# Nanobody changes against an Acidobacteriota DNA-binding protein

The target is a DNA-binding protein from Acidobacteriota, or possibly one domain of it.

Target sequence: MYMDNHITTEKLAYSIEELATLSTLSAPKIRKDIRNGKLASMKKGSRRIILREEAMRYLSTDDGEKGSDK

Starting nanobody: QVQLQESGGGLVQPGGSLRLSCAASGLFFRVILMSWYRQAPGKERELVATTLFRFGEQQYADSVKGRFTISRDNAKNTVSLQMNSLKPEDTAVYYCNLNINENSRRIKYWGQGTQVTVSS

A model of the two together, with the target as the first chain:
Amino acid sequence: MYMDNHITTEKLAYSIEELATLSTLSAPKIRKDIRNGKLASMKKGSRRIILREEAMRYLSTDDGEKGSDK
Amino acid sequence: QVQLQESGGGLVQPGGSLRLSCAASGLFFRVILMSWYRQAPGKERELVATTLFRFGEQQYADSVKGRFTISRDNAKNTVSLQMNSLKPEDTAVYYCNLNINENSRRIKYWGQGTQVTVSS
């Protein structure tokens, strides 16, 4: 009995270029944020990937404080 | 300057429904993602629902799955949260949040919050 129907199409990780497309951020910006420790990544063979959970965390954070409801 | 305005909060009985809306004026079309957060008395602010702007990938807190639906109108730069089957534990201030790519910076904008109270 198969319970899997489209598992192979789910994105569990993103390349830098995929994340750039999804976020409108440029690849150079994403690479800079990786170098500066703002975005965790890992190597899988020769490829650098960003796990989906980390990508969503990153996209939910900002590069500086904004005026808030104070 | 970007201003976020929530609407649709109020008092409702358990089992009822509300629809929250968030509209932004002055936004440029570089939205990364749109989210709703909530903060109940004595608790930390928590993510309720989020959606990517470019594609409709959506994420929900486990406590609201199947009851809440986030939706967006990209032409109007609005995001809505349909809340069905409301429970007393859904009582909180609900905040709209946008993350924007502004000149290669990720910038977060918050609304003022709208109160949702679920009480029998």
């Amino acid at each position: 009995m198969y319970m899997d129907n489209h598992i192979t199409t789910e994105k569990l990780a993103y390349s830098i270029e995929e994340l750039a497309t999804l976020s409108t951020l440029s690849a150079p910006k994403i690479r800079k944020d990786i170098r500066n420790g703002k975005l965790a990544s890992m190597k899988k063979g020769s490829r650098r990937i960003i796990l989906r959970e980390e990508a969503m965390r990153y996209l939910s954070t900002d590069d500086g404080e904004k005026g808030s409801d104070k | 300057q970007v201003q976020l305005q929530e609407s649709g909060g109020g008092l409702v009985q358990p089992g009822g429904s509300l629809r929250l809306s968030c509209a932004a004026s002055g936004l440029f079309f570089r939205v990364i993602l749109m989210s709703w957060y909530r903060q109940a008395p004595g608790k930390e602010r928590e993510l309720v629902a989020t959606t990517l702007f470019r594609f409709g990938e959506q994420q929900y807190a486990d406590s609201v799955k199947g009851r809440f639906t986030i939706s967006r109108d990209n032409a109007k730069n609005t995001v809505s949260l349909q809340m069905n089957s409301l429970k007393p534990e859904d009582t909180a201030v609900y905040y709209c949040n946008l993350n924007i790519n502004e000149n290669s910076r990720r910038i977060k904008y918050w609304g003022q919050g709208t109160q949702v109270t679920v009480s029998s």

The site centers on target segments Thr21 to Lys29 and Arg52 to Lys66, each part helix and part loop. It combines nonpolar Leu22, Leu25, Met56 and Leu59 with basic Lys29 and Arg52 and acidic Asp62 and Asp63.

Every structure and binding outcome here is a prediction from a modeled interface, not a measurement. Numbering is sequential along each chain and follows no antibody scheme. Each trial is compared with the template, the best design so far.

## Trial 1: R106M

R106M is predicted to be detrimental to binding relative to the starting template. In the binder's CDR3, Arg106 lies against target Leu25, Tyr58 and Asp62, hydrogen-bonds to Tyr58, Thr61 and Asp63, and forms a salt bridge with Asp63. Methionine is long but lacks the charged, hydrogen-bonding tip. That may explain the loss, although the variant has no reliable pose to inspect.

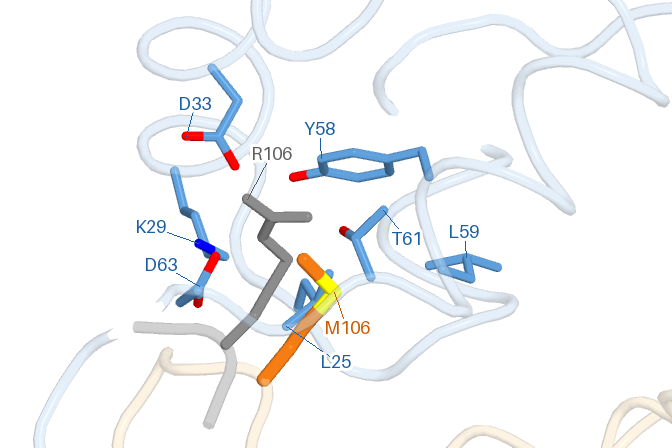
R106M, with the old side chain gray, the new one orange, and target residues including Leu25, Tyr58 and Asp63 blue. Dashes in these pictures mark polar contacts in a single prediction; some don't hold up in repeat predictions, and the text doesn't count them.

## Trial 2: R54G/R106L

R54G/R106L is modeled as sharply affinity-lowering. Glycine removes the CDR2 side chain resting on target Thr24, and leucine cannot pair with target Asp63. The variant cannot be placed confidently, and the cost of each change is unresolved.

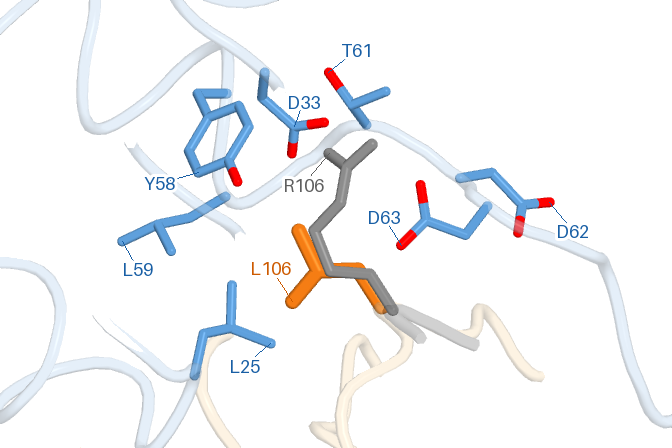
R106L near target Leu25, Tyr58, Thr61 and Asp63.

## Trial 3: R106H

In the R106H variant, the computed interaction is greatly weakened. Histidine is shorter than arginine and mostly neutral, so it is presumably a poorer partner for target Asp63. No dependable pose is available to check this.

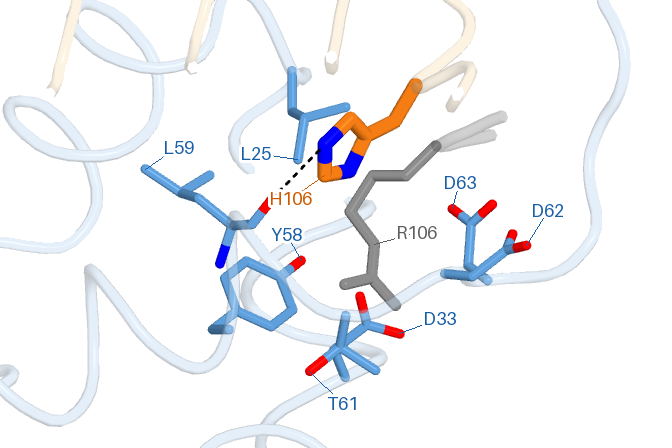
R106H beside target Tyr58, Thr61, Asp62 and Asp63.

## Trial 4: Y109I

In this screen, Y109I is predicted to leave binding about unchanged. Neither side chain at this CDR3 position touches the target consistently. Binder Arg54 gains contacts with target Thr21 and Leu22 without evident benefit, and the template keeps Tyr109.

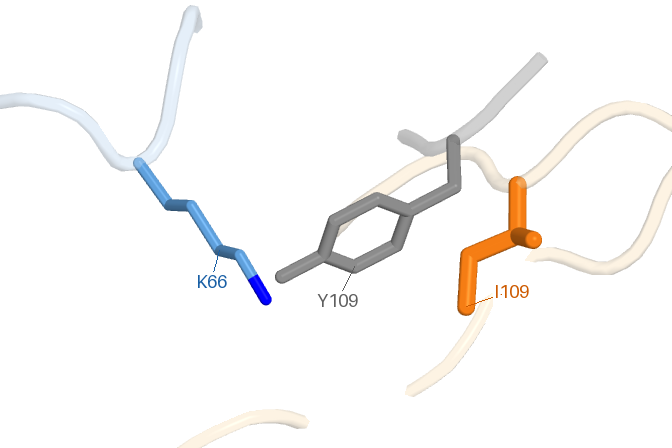
Y109I shown with target Lys66.

## Trial 5: R30G

The R30G variant is expected to bind better. This CDR1 position only grazes target Thr24, before and after. Binder Arg54 gains a hydrogen bond to the target's Thr21 backbone, while binder Asn99 loses its bond to the Thr61 backbone. This exchange does not clearly explain the gain. R30G enters the template.

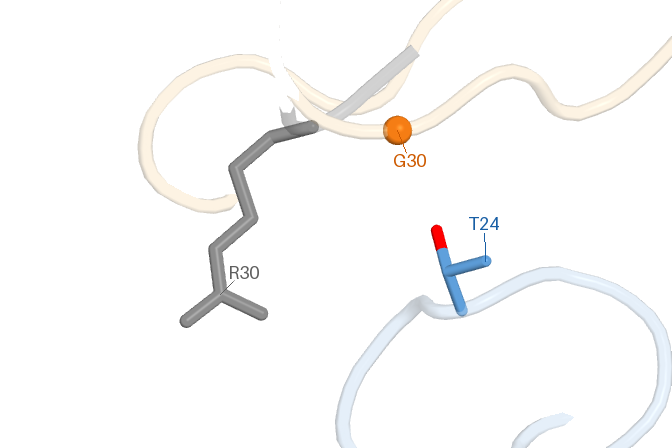
R30G beside target Thr24.

## Trial 6: G30D/I107V

G30D/I107V is predicted to benefit binding. Like their predecessors, binder Asp30 just brushes target Thr24, and Val107 in CDR3 scarcely reaches target Asp62. The contacts offer no explanation, and neither change can be credited alone. Both carry forward.

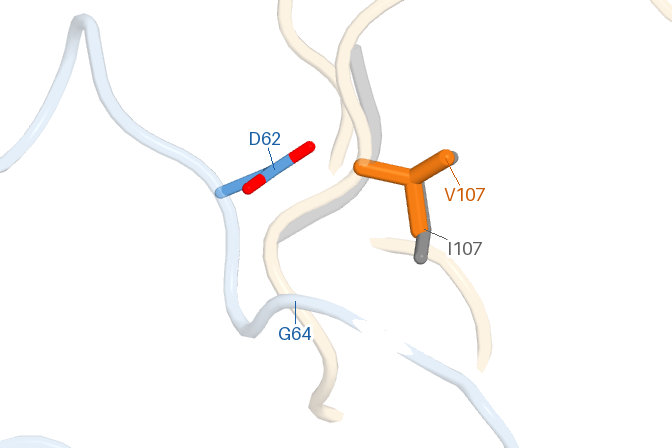
I107V near target Asp62 and Gly64.

## Trial 7: R106S/K108R

R106S/K108R is computed to be strongly affinity-lowering. Serine is probably too short to replace Arg106's network around target Asp63. Arginine could in principle keep binder Lys108's contacts with target Ser60 and Asp62, but the pose is too uncertain to tell. The template stands.

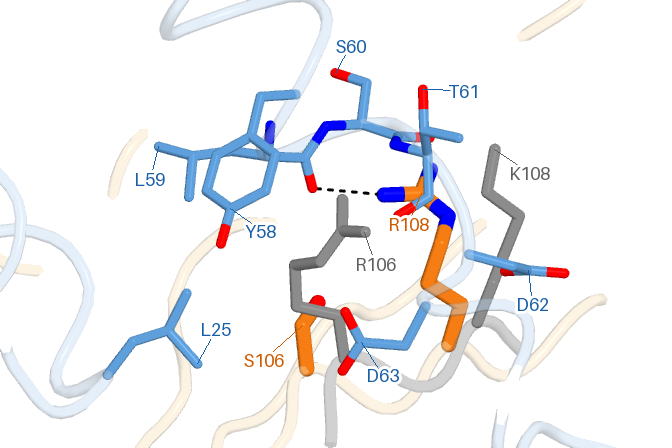
R106S/K108R with target Tyr58, Ser60, Asp62 and Asp63.

## Trial 8: S104D

In the S104D variant, the modeled interaction is strengthened. Ser104 in CDR3 hydrogen-bonds to target Lys29 through its own backbone. Aspartate instead rests against Lys29 and hydrogen-bonds to the side chain and backbone of target Ser26.

A carboxylate accepts hydrogen bonds well and suits a nearby lysine. This plausibly outweighs the bonds that binder Asn99 and Arg106 lose to the target backbone at Ser60 and Thr61, respectively. S104D joins the template.

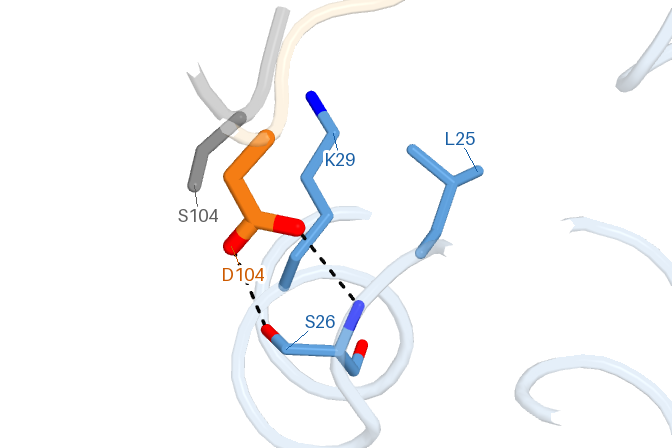
S104D beside target Leu25, Ser26 and Lys29.

## Trial 9: L33Y/R106F

L33Y/R106F is predicted to weaken binding greatly. Tyrosine adds bulk where CDR1 Leu33 meets target Leu59, and phenylalanine offers no charge to target Asp63. No trustworthy pose emerges, and either change could contribute. Neither is kept.

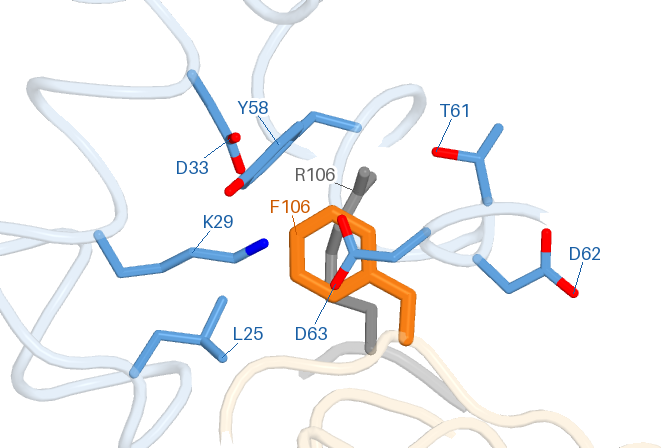
R106F, with the variant laid onto the earlier design's pose, near target Leu25, Tyr58 and Asp63.

## Trial 10: I32W/L33G

The I32W/L33G variant is expected to bind worse. In CDR1, Trp32 retains isoleucine's contacts with target Ser23, Leu25 and Leu59 and adds a hydrogen bond to the Leu59 backbone. Gly33 loses hold of Leu59, and binder Asp30 and Arg54 leave target Thr24. Lost packing may outweigh the gains, which include binder Phe55 reaching target Tyr14. The pair is dropped with its individual effects unknown.

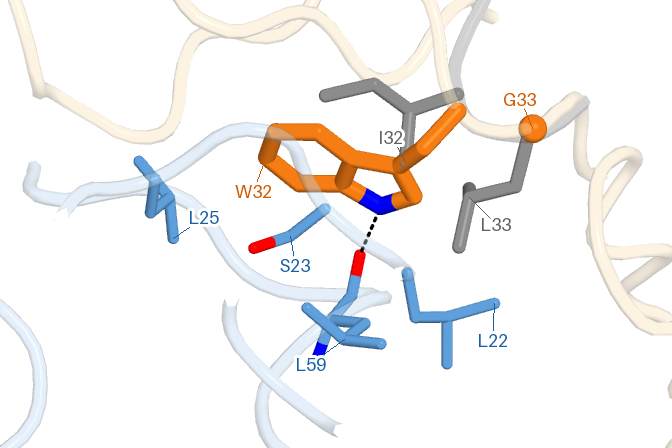
I32W/L33G, with the old binder laid onto the new pose, near target Leu22, Ser23, Leu25 and Leu59.

## Trial 11: N101Y

N101Y is predicted to be highly detrimental to binding. Asn101 in CDR3 hydrogen-bonds to the side chain and backbone of target Thr24 and touches Leu25. Tyrosine gives up those bonds, spreading over target Thr24, Leu25 and Lys29 and bonding to Ser26, while binder Asp104 loses its Ser26 bonds. The ring thus appears to disrupt a neighbor's interactions too. Asn101 stays.

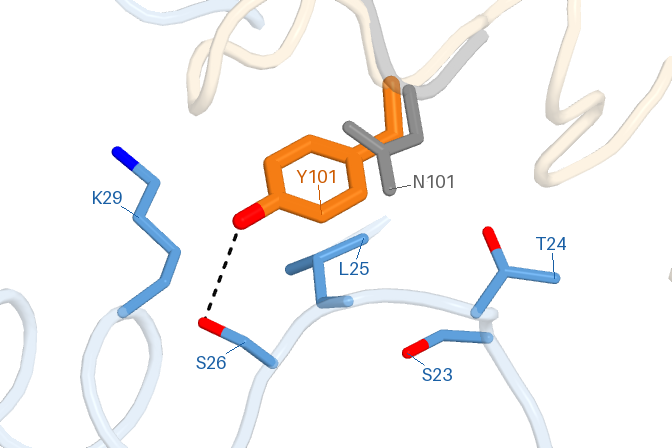
N101Y among target Thr24, Leu25, Ser26 and Lys29.

## Trial 12: R105D

R105D is modeled as affinity-lowering. In the template, CDR3 Arg105 lies against target Lys66, whereas aspartate sits against target Asp63. Repulsion between the carboxylates is a reasonable explanation, and Arg105 is retained.

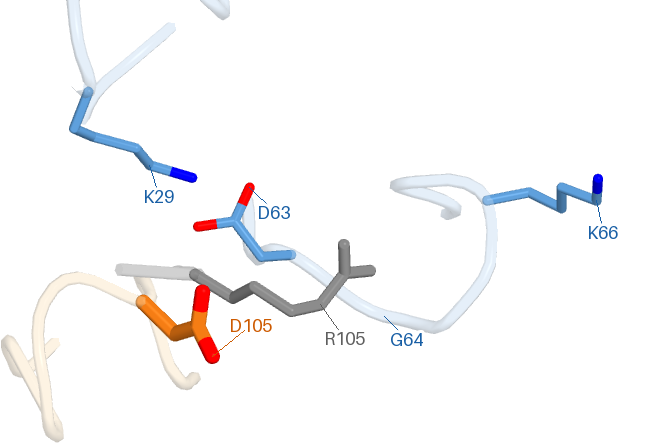
R105D near target Lys29, Asp63 and Lys66.

## Trial 13: N101I

In the N101I variant, the predicted interaction is weakened. Isoleucine still touches target Leu25, but its side chain cannot hydrogen-bond to Thr24. Binder Ile32 also loses contact with Leu25. Tyrosine forfeits the same Thr24 bonds, suggesting that they are what favors asparagine. The template is unchanged.

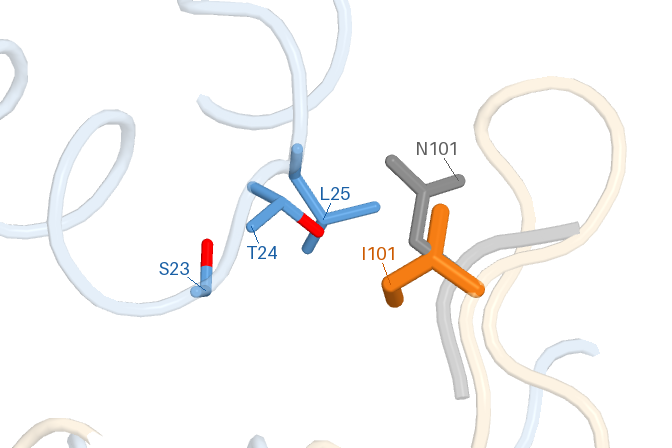
N101I beside target Ser23, Thr24 and Leu25.

## Trial 14: E57M/R106H

In this screen, E57M/R106H is predicted to weaken binding severely. In CDR2, Met57 trades glutamate's salt bridge with target Arg52 for packing against Arg52 and Met56. Binder His106 preserves much of arginine's packing and hydrogen bonding, but not the salt bridge with target Asp63.

Charge pairing therefore seems important. However, R106H alone is already very unfavorable in trial 3, so the cost of E57M remains unknown. Neither carries forward.

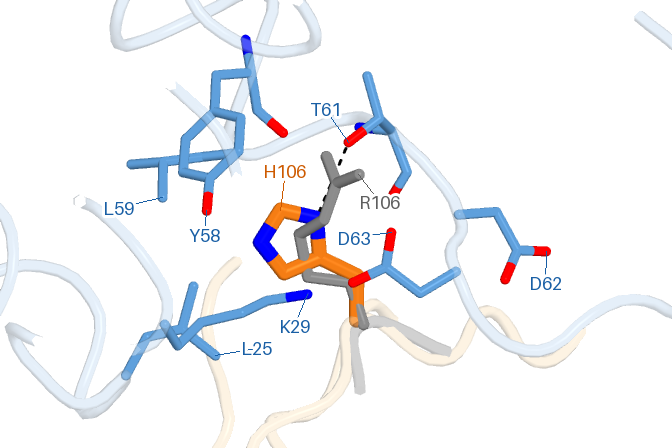
R106H among target Leu25, Tyr58, Thr61 and Asp63.

## Trial 15: N99L

The N99L variant is expected to bind far worse. Asn99 in CDR3 touches target Ser60, while leucine touches Leu59. Asparagine hydrogen-bonds to this stretch of target backbone in several other models, so a polar group may fit better. The contacts do not explain the size of the loss. Asn99 stays.

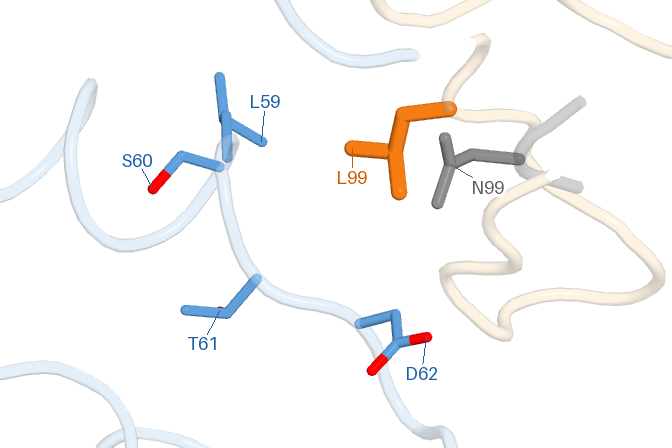
N99L near target Leu59, Ser60 and Thr61.

## Trial 16: K108R

K108R is predicted to be roughly neutral for binding. Either basic side chain at this CDR3 position hydrogen-bonds to the target's Ser60 backbone and lies against Asp62. This tolerance points to R106S as the likely cause of the loss in trial 7. The template keeps Lys108.

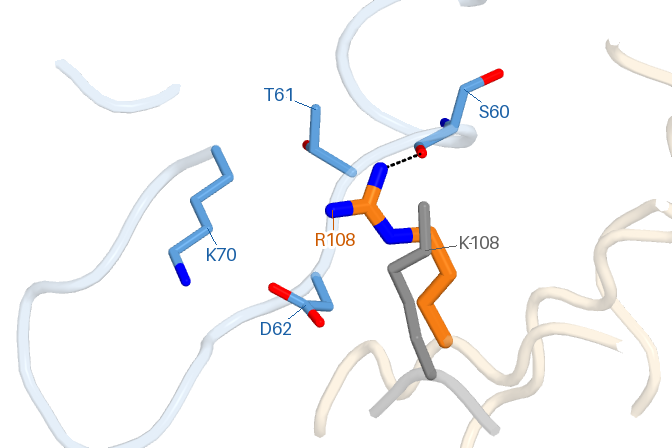
K108R beside target Ser60, Thr61 and Asp62.

## Final design: R30D/S104D/I107V

The best design comes from trial 8 and is predicted to bind far better than the starting nanobody, with a confidently modeled interface.

Final sequence: QVQLQESGGGLVQPGGSLRLSCAASGLFFDVILMSWYRQAPGKERELVATTLFRFGEQQYADSVKGRFTISRDNAKNTVSLQMNSLKPEDTAVYYCNLNINENDRRVKYWGQGTQVTVSS

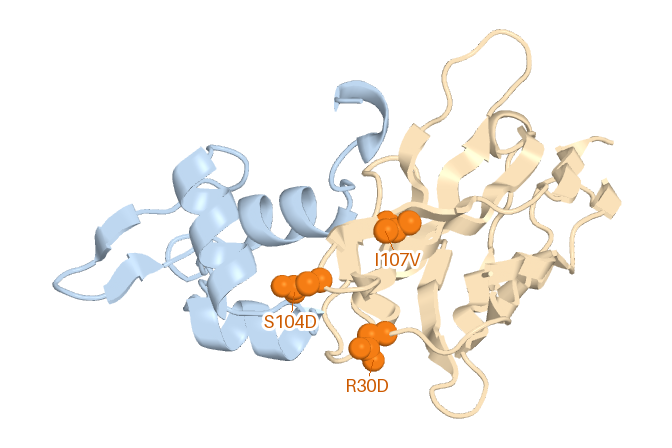
The whole final complex, with the target pale blue, the binder pale orange and the R30D/S104D/I107V side chains as orange spheres.

## What this target wants from a binder

The predictions favor a polar CDR3 anchored by Arg106, whose length and charge suit the target surface around Tyr58 and Asp63. They also favor a small amide at binder position 101 for target Thr24, aspartate at 104 for Ser26 and Lys29, and asparagine at 99 beside Ser60. Arginine is preferred to aspartate at 105, and lysine or arginine serves at 108.

In the best model, binder Ile32, Leu33, Leu52 and Phe55 cover the target's nonpolar patch, Arg54 bonds to target Thr21, and Glu57 pairs with target Arg52, though none is tested alone. At the edge, the predictions favor replacing binder Arg30 with glycine or, better, with aspartate alongside Val107.

They argue against replacing binder Arg106, putting bulky or nonpolar side chains at 99 or 101, placing an acid against target Asp63, and enlarging Ile32 while stripping Leu33.